# Editing a nanobody against a putative Se/S carrier protein-like domain

The target was the putative Se/S carrier protein-like domain-containing protein.

Target sequence: MKYLATFYTHFDATKYHKYIRKKGAMASLKPMPRKLSSSCGSCVVFTMAGELPLEELLTADVERLYQVDGDDYLLLGENE

Starting nanobody (VHH), numbered sequentially along the chain: QVQLQESGGGLVQPGGSLRLSCAASGSSLRLLDVGWYRQAPGKQRELVAAITDGGSTNYADSVKGRFTISRDNAKNTVYLQMNSLKPEDTAVYYCTALAEGRLDPYWGQGTQVTVSS

The predicted pose of the binder on its target:
């Protein structure tokens, strides 16, 4: 399952990148795709082999969490 | 630039074992996260095993207990030991490597695994 997480700050993006790698994800810190907007210009794109609960993926530091399906983005959740 | 070469694929009977190798050149795997993806005909590519540069591993539920990913940094190689193989494991297996700061992973050309009676 492929995901994209957005963040309010670049610092939060770098923290999440480290966090999700420790959960075993293949994860990259990337520029925001043109199709999406967020509070900062960086996102984390990652793939999980195993399943994790939404609560472990959508941590408090995440602005929005999307599932990625080709060129389409499905919003899974968001924080204020 | 990192180049990845998979090997060890082939034809095997159900219940058999194979060991896939992913040898890297152009850079060390020591600082990279490495994953094995597979793609069966008519299906989407799926990540089946990953190992971080720190040695943490993660597996798809469909392969847990049967597949083991490991790394040998001295040989600049990552392995996928596949035991108790099933026909459902038939696919092209790809090695991938992801460096910190890279936007996209490096990909090998793939190795075919066929599990058939």
């Amino acid at each position: 399952m492929k995901y994209l997480a957005t963040f309010y700050t670049h610092f939060d993006a770098t923290k999440y990148h480290k966090y999700i790698r420790k959960k075993g994800a293949m994860a990259s810190l990337k520029p925001m795709p043109r199709k999406l907007s967020s509070s900062c210009g960086s996102c984390v794109v990652f793939t999980m082999a195993g399943e994790l609960p939404l609560e472990e993926l959508l941590t408090a530091d995440v602005e929005r969490l999307y599932q990625v399906d080709g060129d389409d983005y499905l919003l899974l959740g968001e924080n204020e | 630039q990192v180049q990845l070469q998979e090997s060890g694929g082939g034809l095997v009977q159900p219940g058999g074992s194979l060991r896939l190798s992913c040898a890297a050149s152009g850079s060390s795997l020591r600082l990279l996260d490495v994953g094995w993806y597979r793609q069966a005909p008519g299906k989407q590519r799926e990540l089946v095993a990953a190992i971080t540069d720190g040695g943490s591993t993660n597996y798809a539920d469909s392969v847990k207990g049967r597949f083991t990913i490991s790394r040998d940094n001295a040989k600049n190689t990552v392995y996928l030991q596949m035991n108790s193989l099933k026909p459902e494991d038939t696919a092209v297996y790809y090695c991938t490597a992801l460096a910190e700061g890279r936007l996209d992973p490096y990909w090998g050309q793939g190795t075919q695994v066929t599990v058939s009676s």

All structures and effects described here came from computational prediction and may differ from real binding.

## Variant 1: Asp53→Ser

Asp53→Ser, in the binder's CDR2, was predicted to boost binding over the starting design. Asp53 had formed a salt bridge with Arg21 on a target helix, and the smaller serine hydrogen-bonded to it instead. Nearby, binder Thr52 gained contact with target Gly24, and binder Ser56 gained a hydrogen bond to the backbone of target Lys22. Serine may have let the loop settle better against the helix. This variant became the baseline.

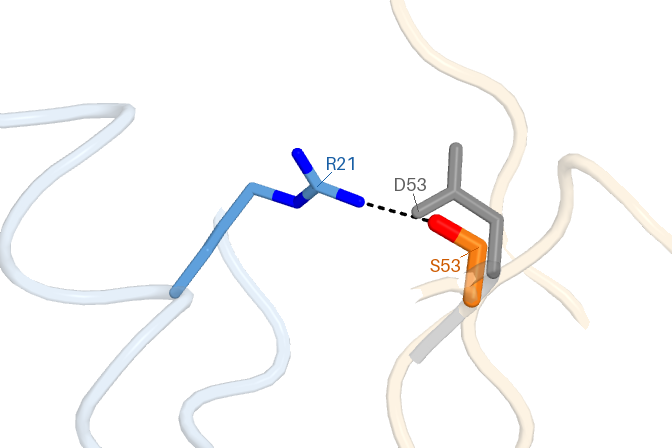
Asp53→Ser beside target Arg21, with the old side chain in gray, the new one in orange and the target in blue. Here and below, any dashes link polar atoms that lie close in one sampled model; the description keeps to bonds found in a majority of the models.

## Variant 2: Thr52→Val

The CDR2 edit Thr52→Val was predicted to be advantageous and was carried forward. Both side chains rested against target Gly24, so the contacts did not explain the gain. Valine keeps threonine's compact, branched shape while trading its hydroxyl for a methyl group.

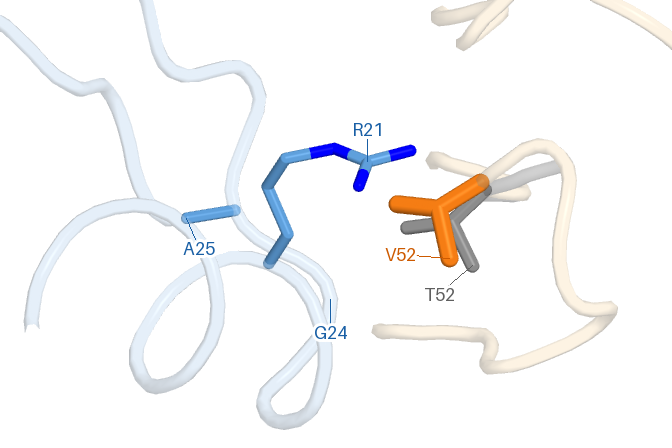
Thr52→Val with target Arg21, Gly24 and Ala25.

## Variant 3: Leu103→Thr

In CDR3, Leu103→Thr was predicted to be tolerated, with no clear gain. Leu103 had lain against target Lys30 and hydrogen-bonded to it through the binder's backbone. Threonine kept both interactions and added a backbone hydrogen bond to target Ser28, suggesting that this strand did not require leucine's hydrophobic bulk. The baseline kept Leu103.

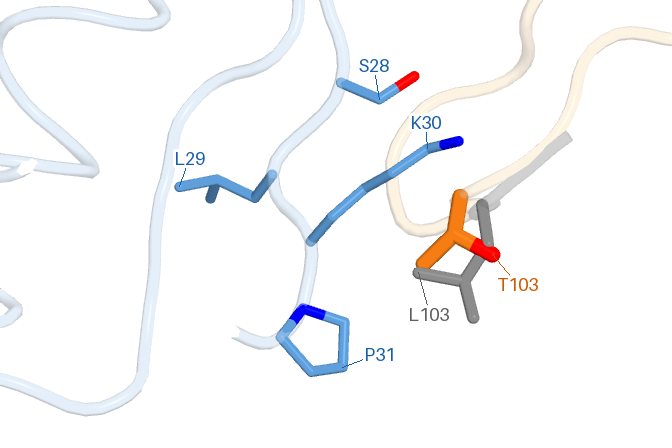
Leu103→Thr with target Ser28, Leu29, Lys30 and Pro31.

## Variant 4: Leu29→Ile and Thr57→Ile

Together, Leu29→Ile in CDR1 and Thr57→Ile in CDR2 were predicted to boost binding. Neither position made a consistent target contact before or after. An effect on loop shape was possible, but the contacts offered no explanation, and neither edit could be credited alone. Both entered the baseline.

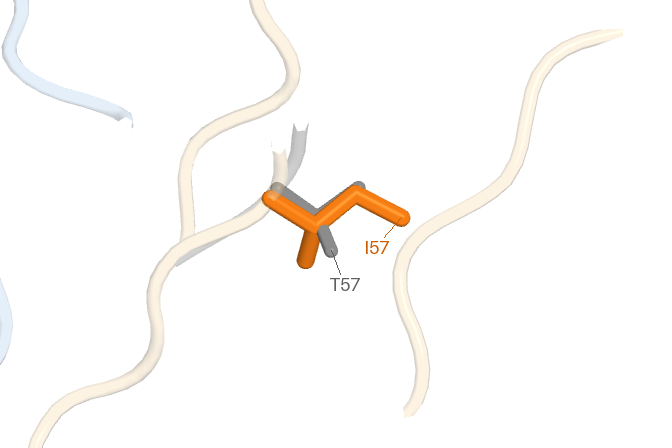
Thr57→Ile, with no target residue near enough to be drawn.

## Variant 5: Val52→Thr, Gly54→Leu and Ser56→Gly

Combining Val52→Thr, Gly54→Leu and Ser56→Gly in CDR2 was predicted to be advantageous. In the baseline, Val52 touched target Arg21 and Gly24; the restored threonine did too, and also hydrogen-bonded to the Arg21 backbone. Where Gly54 had made no lasting contact, leucine lay across target Lys18, Arg21 and Lys22, whose long carbon stems can accommodate a hydrophobic neighbour.

Gly56 gave up serine's packing and hydrogen bond with target Lys22 and only skimmed the surface, while binder Asn58 gained contact with target Met48. Broader coverage of the helix plausibly outweighed the loss, though no edit was isolated. All three were carried forward.

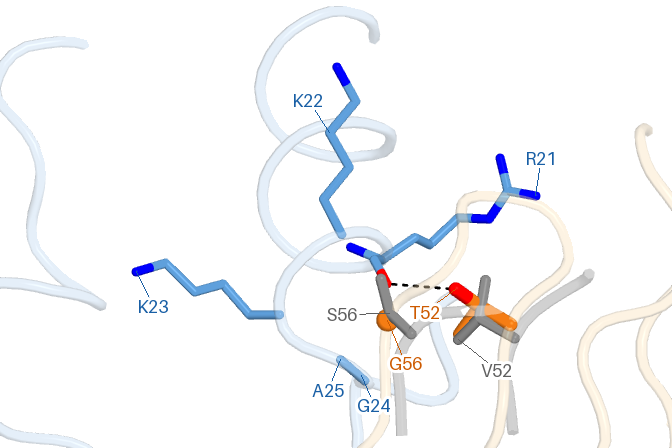
Val52→Thr and Ser56→Gly with target residues Arg21 through Ala25.

## Variant 6: Leu54→Met

Predicted binding was essentially unchanged by Leu54→Met in CDR2. Methionine covered target Lys18, Arg21 and Lys22 as leucine had, suggesting that this patch accepted a flexible chain as readily as a branched one. Leu54 stayed in the baseline.

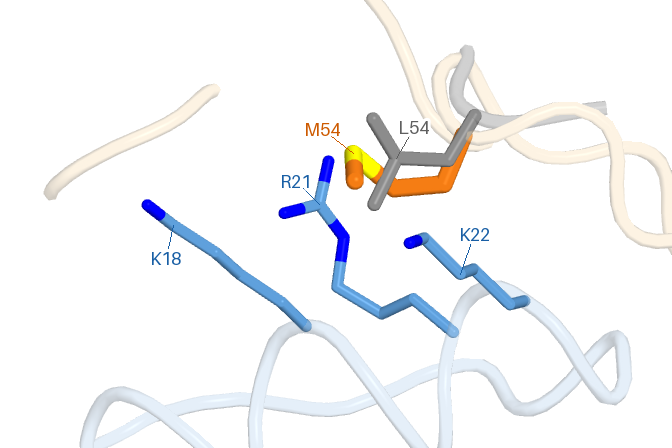
Leu54→Met with target Lys18, Arg21 and Lys22.

## Variant 7: Ser53→Gly and Gly56→Met

The CDR2 pair Ser53→Gly and Gly56→Met was predicted to be severely damaging. Removing the serine hydroxyl cost its hydrogen bond to target Arg21. Met56 made firmer contact with target Lys22 than glycine had, but binder Thr52 lost its packing and hydrogen bond with target Arg21, and binder Leu54 lost target Lys18. The missing hydroxyl, the added bulk or both may have unseated the loop. Neither edit was kept.

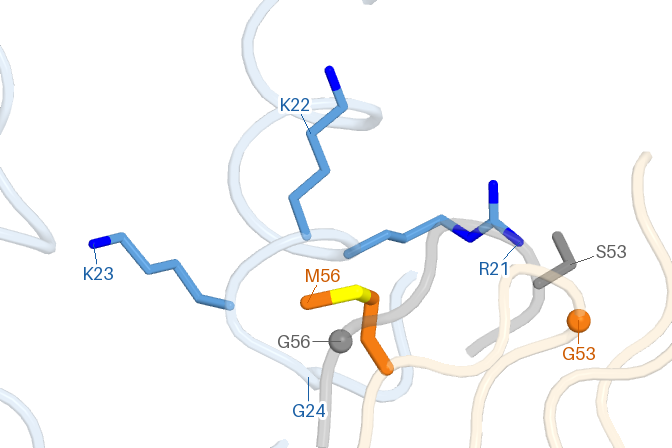
Ser53→Gly and Gly56→Met with target Arg21, Lys22, Lys23 and Gly24.

## Variant 8: Leu98→Phe

Leu98→Phe in CDR3 was predicted to be neutral. Leucine had sat against Met26 and Ala27 on the target strand, and the larger ring also reached target Ser28. Binder Asp33, however, lost contact with target Met26, so the edit may merely have redistributed the packing. The baseline was unchanged.

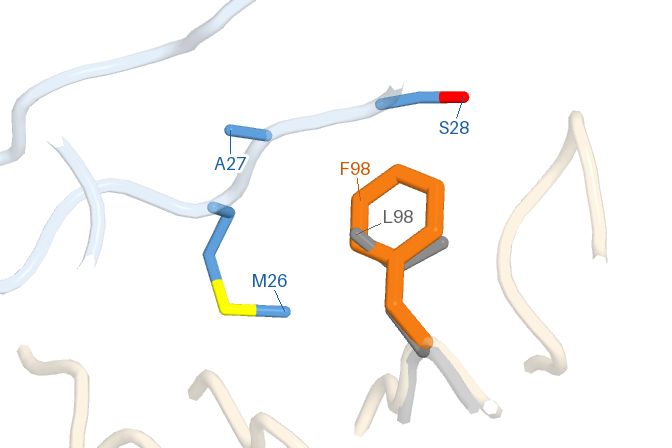
Leu98→Phe with target Met26, Ala27 and Ser28.

## Variant 9: Val34→Asn, Thr52→Asp and Asn58→Tyr

Val34→Asn in CDR1, with Thr52→Asp and Asn58→Tyr in CDR2, was predicted to diminish binding sharply. No reliable bound arrangement emerged, so new contacts could not be assigned. In the baseline, Val34 only grazed target Met26, and Thr52 fitted against target Arg21 and Gly24. Binder Asn58 touched target Gly24 and Met48 and hydrogen-bonded to the backbone of target Ala49 and Gly50.

A charge at 52 or a ring at 58 could have disrupted these close fits, and a polar residue at 34 could have disturbed the nanobody itself. The causes could not be separated, and all three edits were dropped.

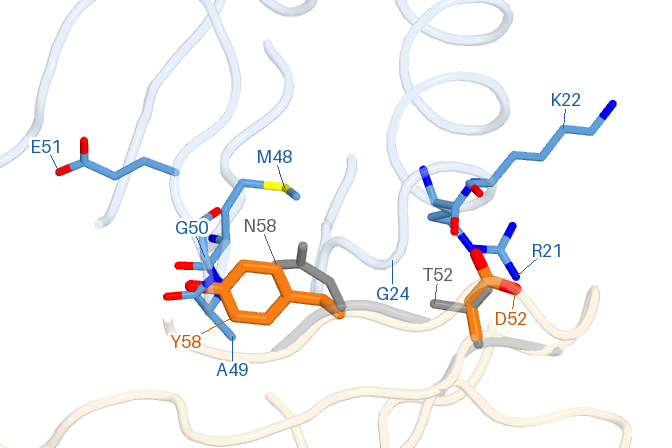
Thr52→Asp and Asn58→Tyr, with the variant overlaid on the baseline pose, near target Arg21, Lys22, Gly24 and Met48 through Glu51.

## Variant 10: Asp33→Gly

The CDR1 edit Asp33→Gly was predicted to be damaging. Aspartate had formed a salt bridge with target Arg21 and leaned on target Met26, whereas glycine retained only a faint contact with Met26. Binder Ser53 also lost its hydrogen bond to Arg21, suggesting that the carboxylate helped position this arginine for CDR2. Asp33 was retained.

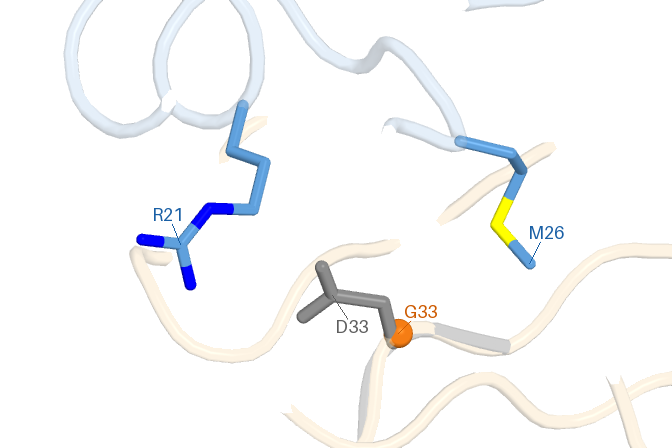
Asp33→Gly with target Arg21 and Met26.

## Variant 11: Arg102→Tyr

With Arg102→Tyr in CDR3, predicted binding stayed about level. Both side chains had only marginal contact with target Ser28, which probably explained why exchanging a positive charge for an aromatic ring mattered little. The edit was not adopted.

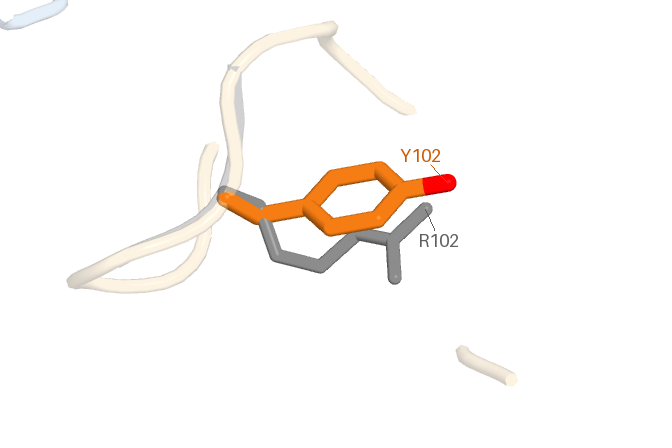
Arg102→Tyr, with no target residue close enough to appear.

## Variant 12: Thr96→Ala

Thr96→Ala, at the base of CDR3, was predicted to be tolerated without benefit. Threonine and alanine each just brushed target Met26, so trimming the side chain apparently removed little from the interface. The baseline kept Thr96.

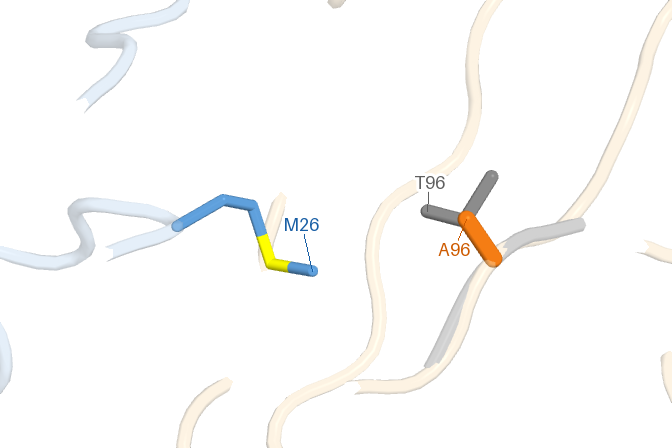
Thr96→Ala with target Met26.

## Variant 13: Thr52→Tyr

On its own, Thr52→Tyr in CDR2 was predicted to diminish binding greatly. Threonine had nestled against target Arg21 and Gly24 and hydrogen-bonded to the Arg21 backbone; with tyrosine, the binder could not be placed on the target with any certainty. Glycine allows a close approach to the main chain, and a space that suited threonine or valine probably could not hold a ring. The edit was discarded.

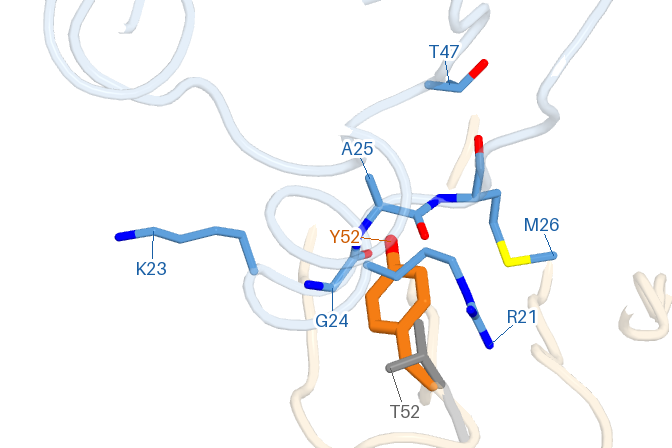
Thr52→Tyr, with the variant overlaid on the baseline pose, near target Arg21, Lys23 through Met26, and Thr47.

## Variant 14: Thr96→Lys and Leu103→His

The CDR3 edits Thr96→Lys and Leu103→His were predicted to be neutral together. Lysine reached target Met26 more fully than threonine had, and binder framework residue Leu47 gained contact with target Met48. In exchange, binder Asp33 lost Met26. His103 only grazed target Leu29, giving up leucine's contact with target Lys30 and the backbone hydrogen bond that, in this baseline, ran to target Ser28. Gains and losses may have cancelled, and the baseline stood.

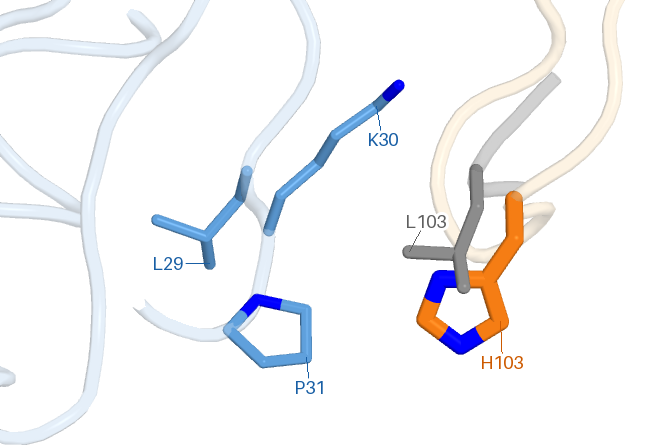
Leu103→His with target Leu29, Lys30 and Pro31.

## Variant 15: Leu54→Glu

In CDR2, Leu54→Glu was predicted to be tolerated, performing about as well as the baseline. Glutamate preserved the contacts with target Lys18, Arg21 and Lys22 and added a salt bridge to Arg21. The cost of stripping water from the charge may have offset that attraction. Since leucine, methionine and glutamate fared alike, covering the patch seemed to matter more than charge. Leu54 remained.

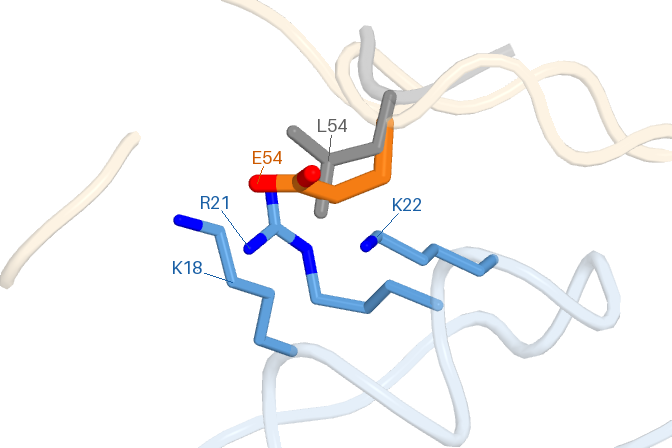
Leu54→Glu with target Lys18, Arg21 and Lys22.

## Variant 16: Asp33→Ser, Ala50→Gly and Ile57→Met

Asp33→Ser in CDR1, combined with Ala50→Gly and Ile57→Met in CDR2, was predicted to be highly damaging. The binder adopted a different pose, in which Ser33 hydrogen-bonded to the backbone of target Tyr73, while Gly50 and Met57 lightly touched target Leu74 and Gln67, respectively.

Previously, Asp33 had paired with target Arg21, both Asp33 and Ala50 had rested on target Met26, and Ile57 had only skirted target Lys23 and Gly24. Weakening the hold on Arg21 and Met26 plausibly released the original pose, though no single edit could be blamed. None was kept.

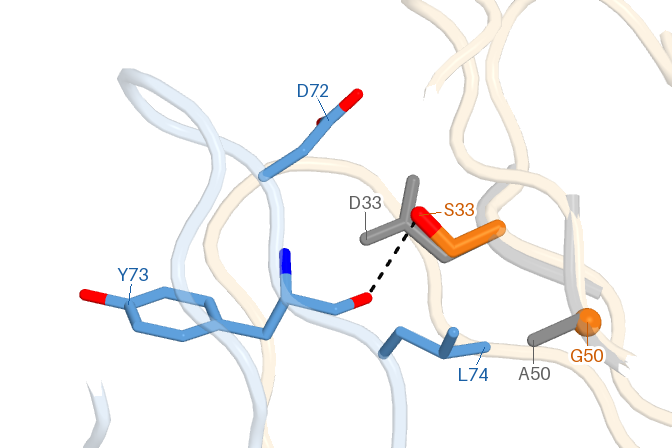
Asp33→Ser and Ala50→Gly, with the baseline binder overlaid on the new pose, near target Asp72, Tyr73 and Leu74.

## The resulting design

Variant 5 was the best design overall, with a confidently modelled interface and much better predicted binding than the start. It carried Leu29→Ile, Asp53→Ser, Gly54→Leu, Ser56→Gly and Thr57→Ile, with position 52 back at threonine.

Final sequence: QVQLQESGGGLVQPGGSLRLSCAASGSSIRLLDVGWYRQAPGKQRELVAAITSLGGINYADSVKGRFTISRDNAKNTVYLQMNSLKPEDTAVYYCTALAEGRLDPYWGQGTQVTVSS

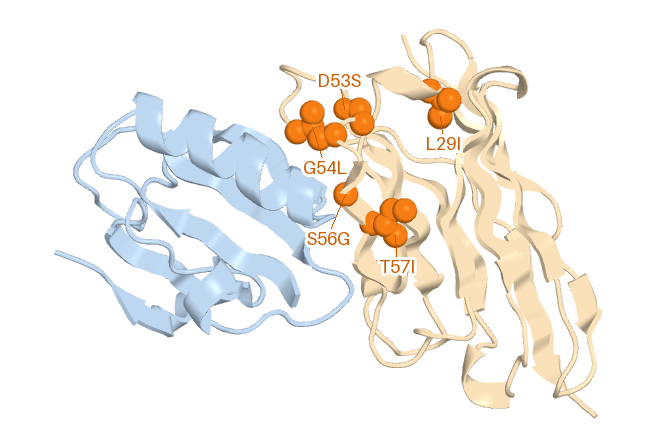
The whole final complex, with the target in pale blue, the binder in pale orange and side chains that differ from the start as orange spheres.

## What this target wants from a binder

The predictions favored a binder that surrounded target Arg21 with a carboxylate at binder position 33, a small hydrogen-bonding serine at 53 and a compact, branched threonine or valine at 52. At 54, they favored a side chain long enough to span target Lys18, Arg21 and Lys22. Further negative charge brought no benefit: serine outperformed aspartate at 53, and glutamate only matched leucine at 54.

Beside the helix, the favored design enclosed target Met26 with the nonpolar binder residues Leu47, Ala50 and Leu98. Binder Asn58 and the Tyr59 backbone supplied hydrogen bonds to the target's Ala49–Gly50 loop, with binder Ala60 alongside, although of these positions only 98 was edited alone. Binder position 103 met the target strand near Lys30, and the edits tried there and at 96, 98 and 102 made little difference.

The predictions argued against a bulky ring at 52 and against removing the Asp33 side chain. They also disfavored glycine at 53 paired with methionine at 56, and the combinations containing Asp52 and Tyr58 or Ser33 and Gly50, although the individual contributions remained unresolved.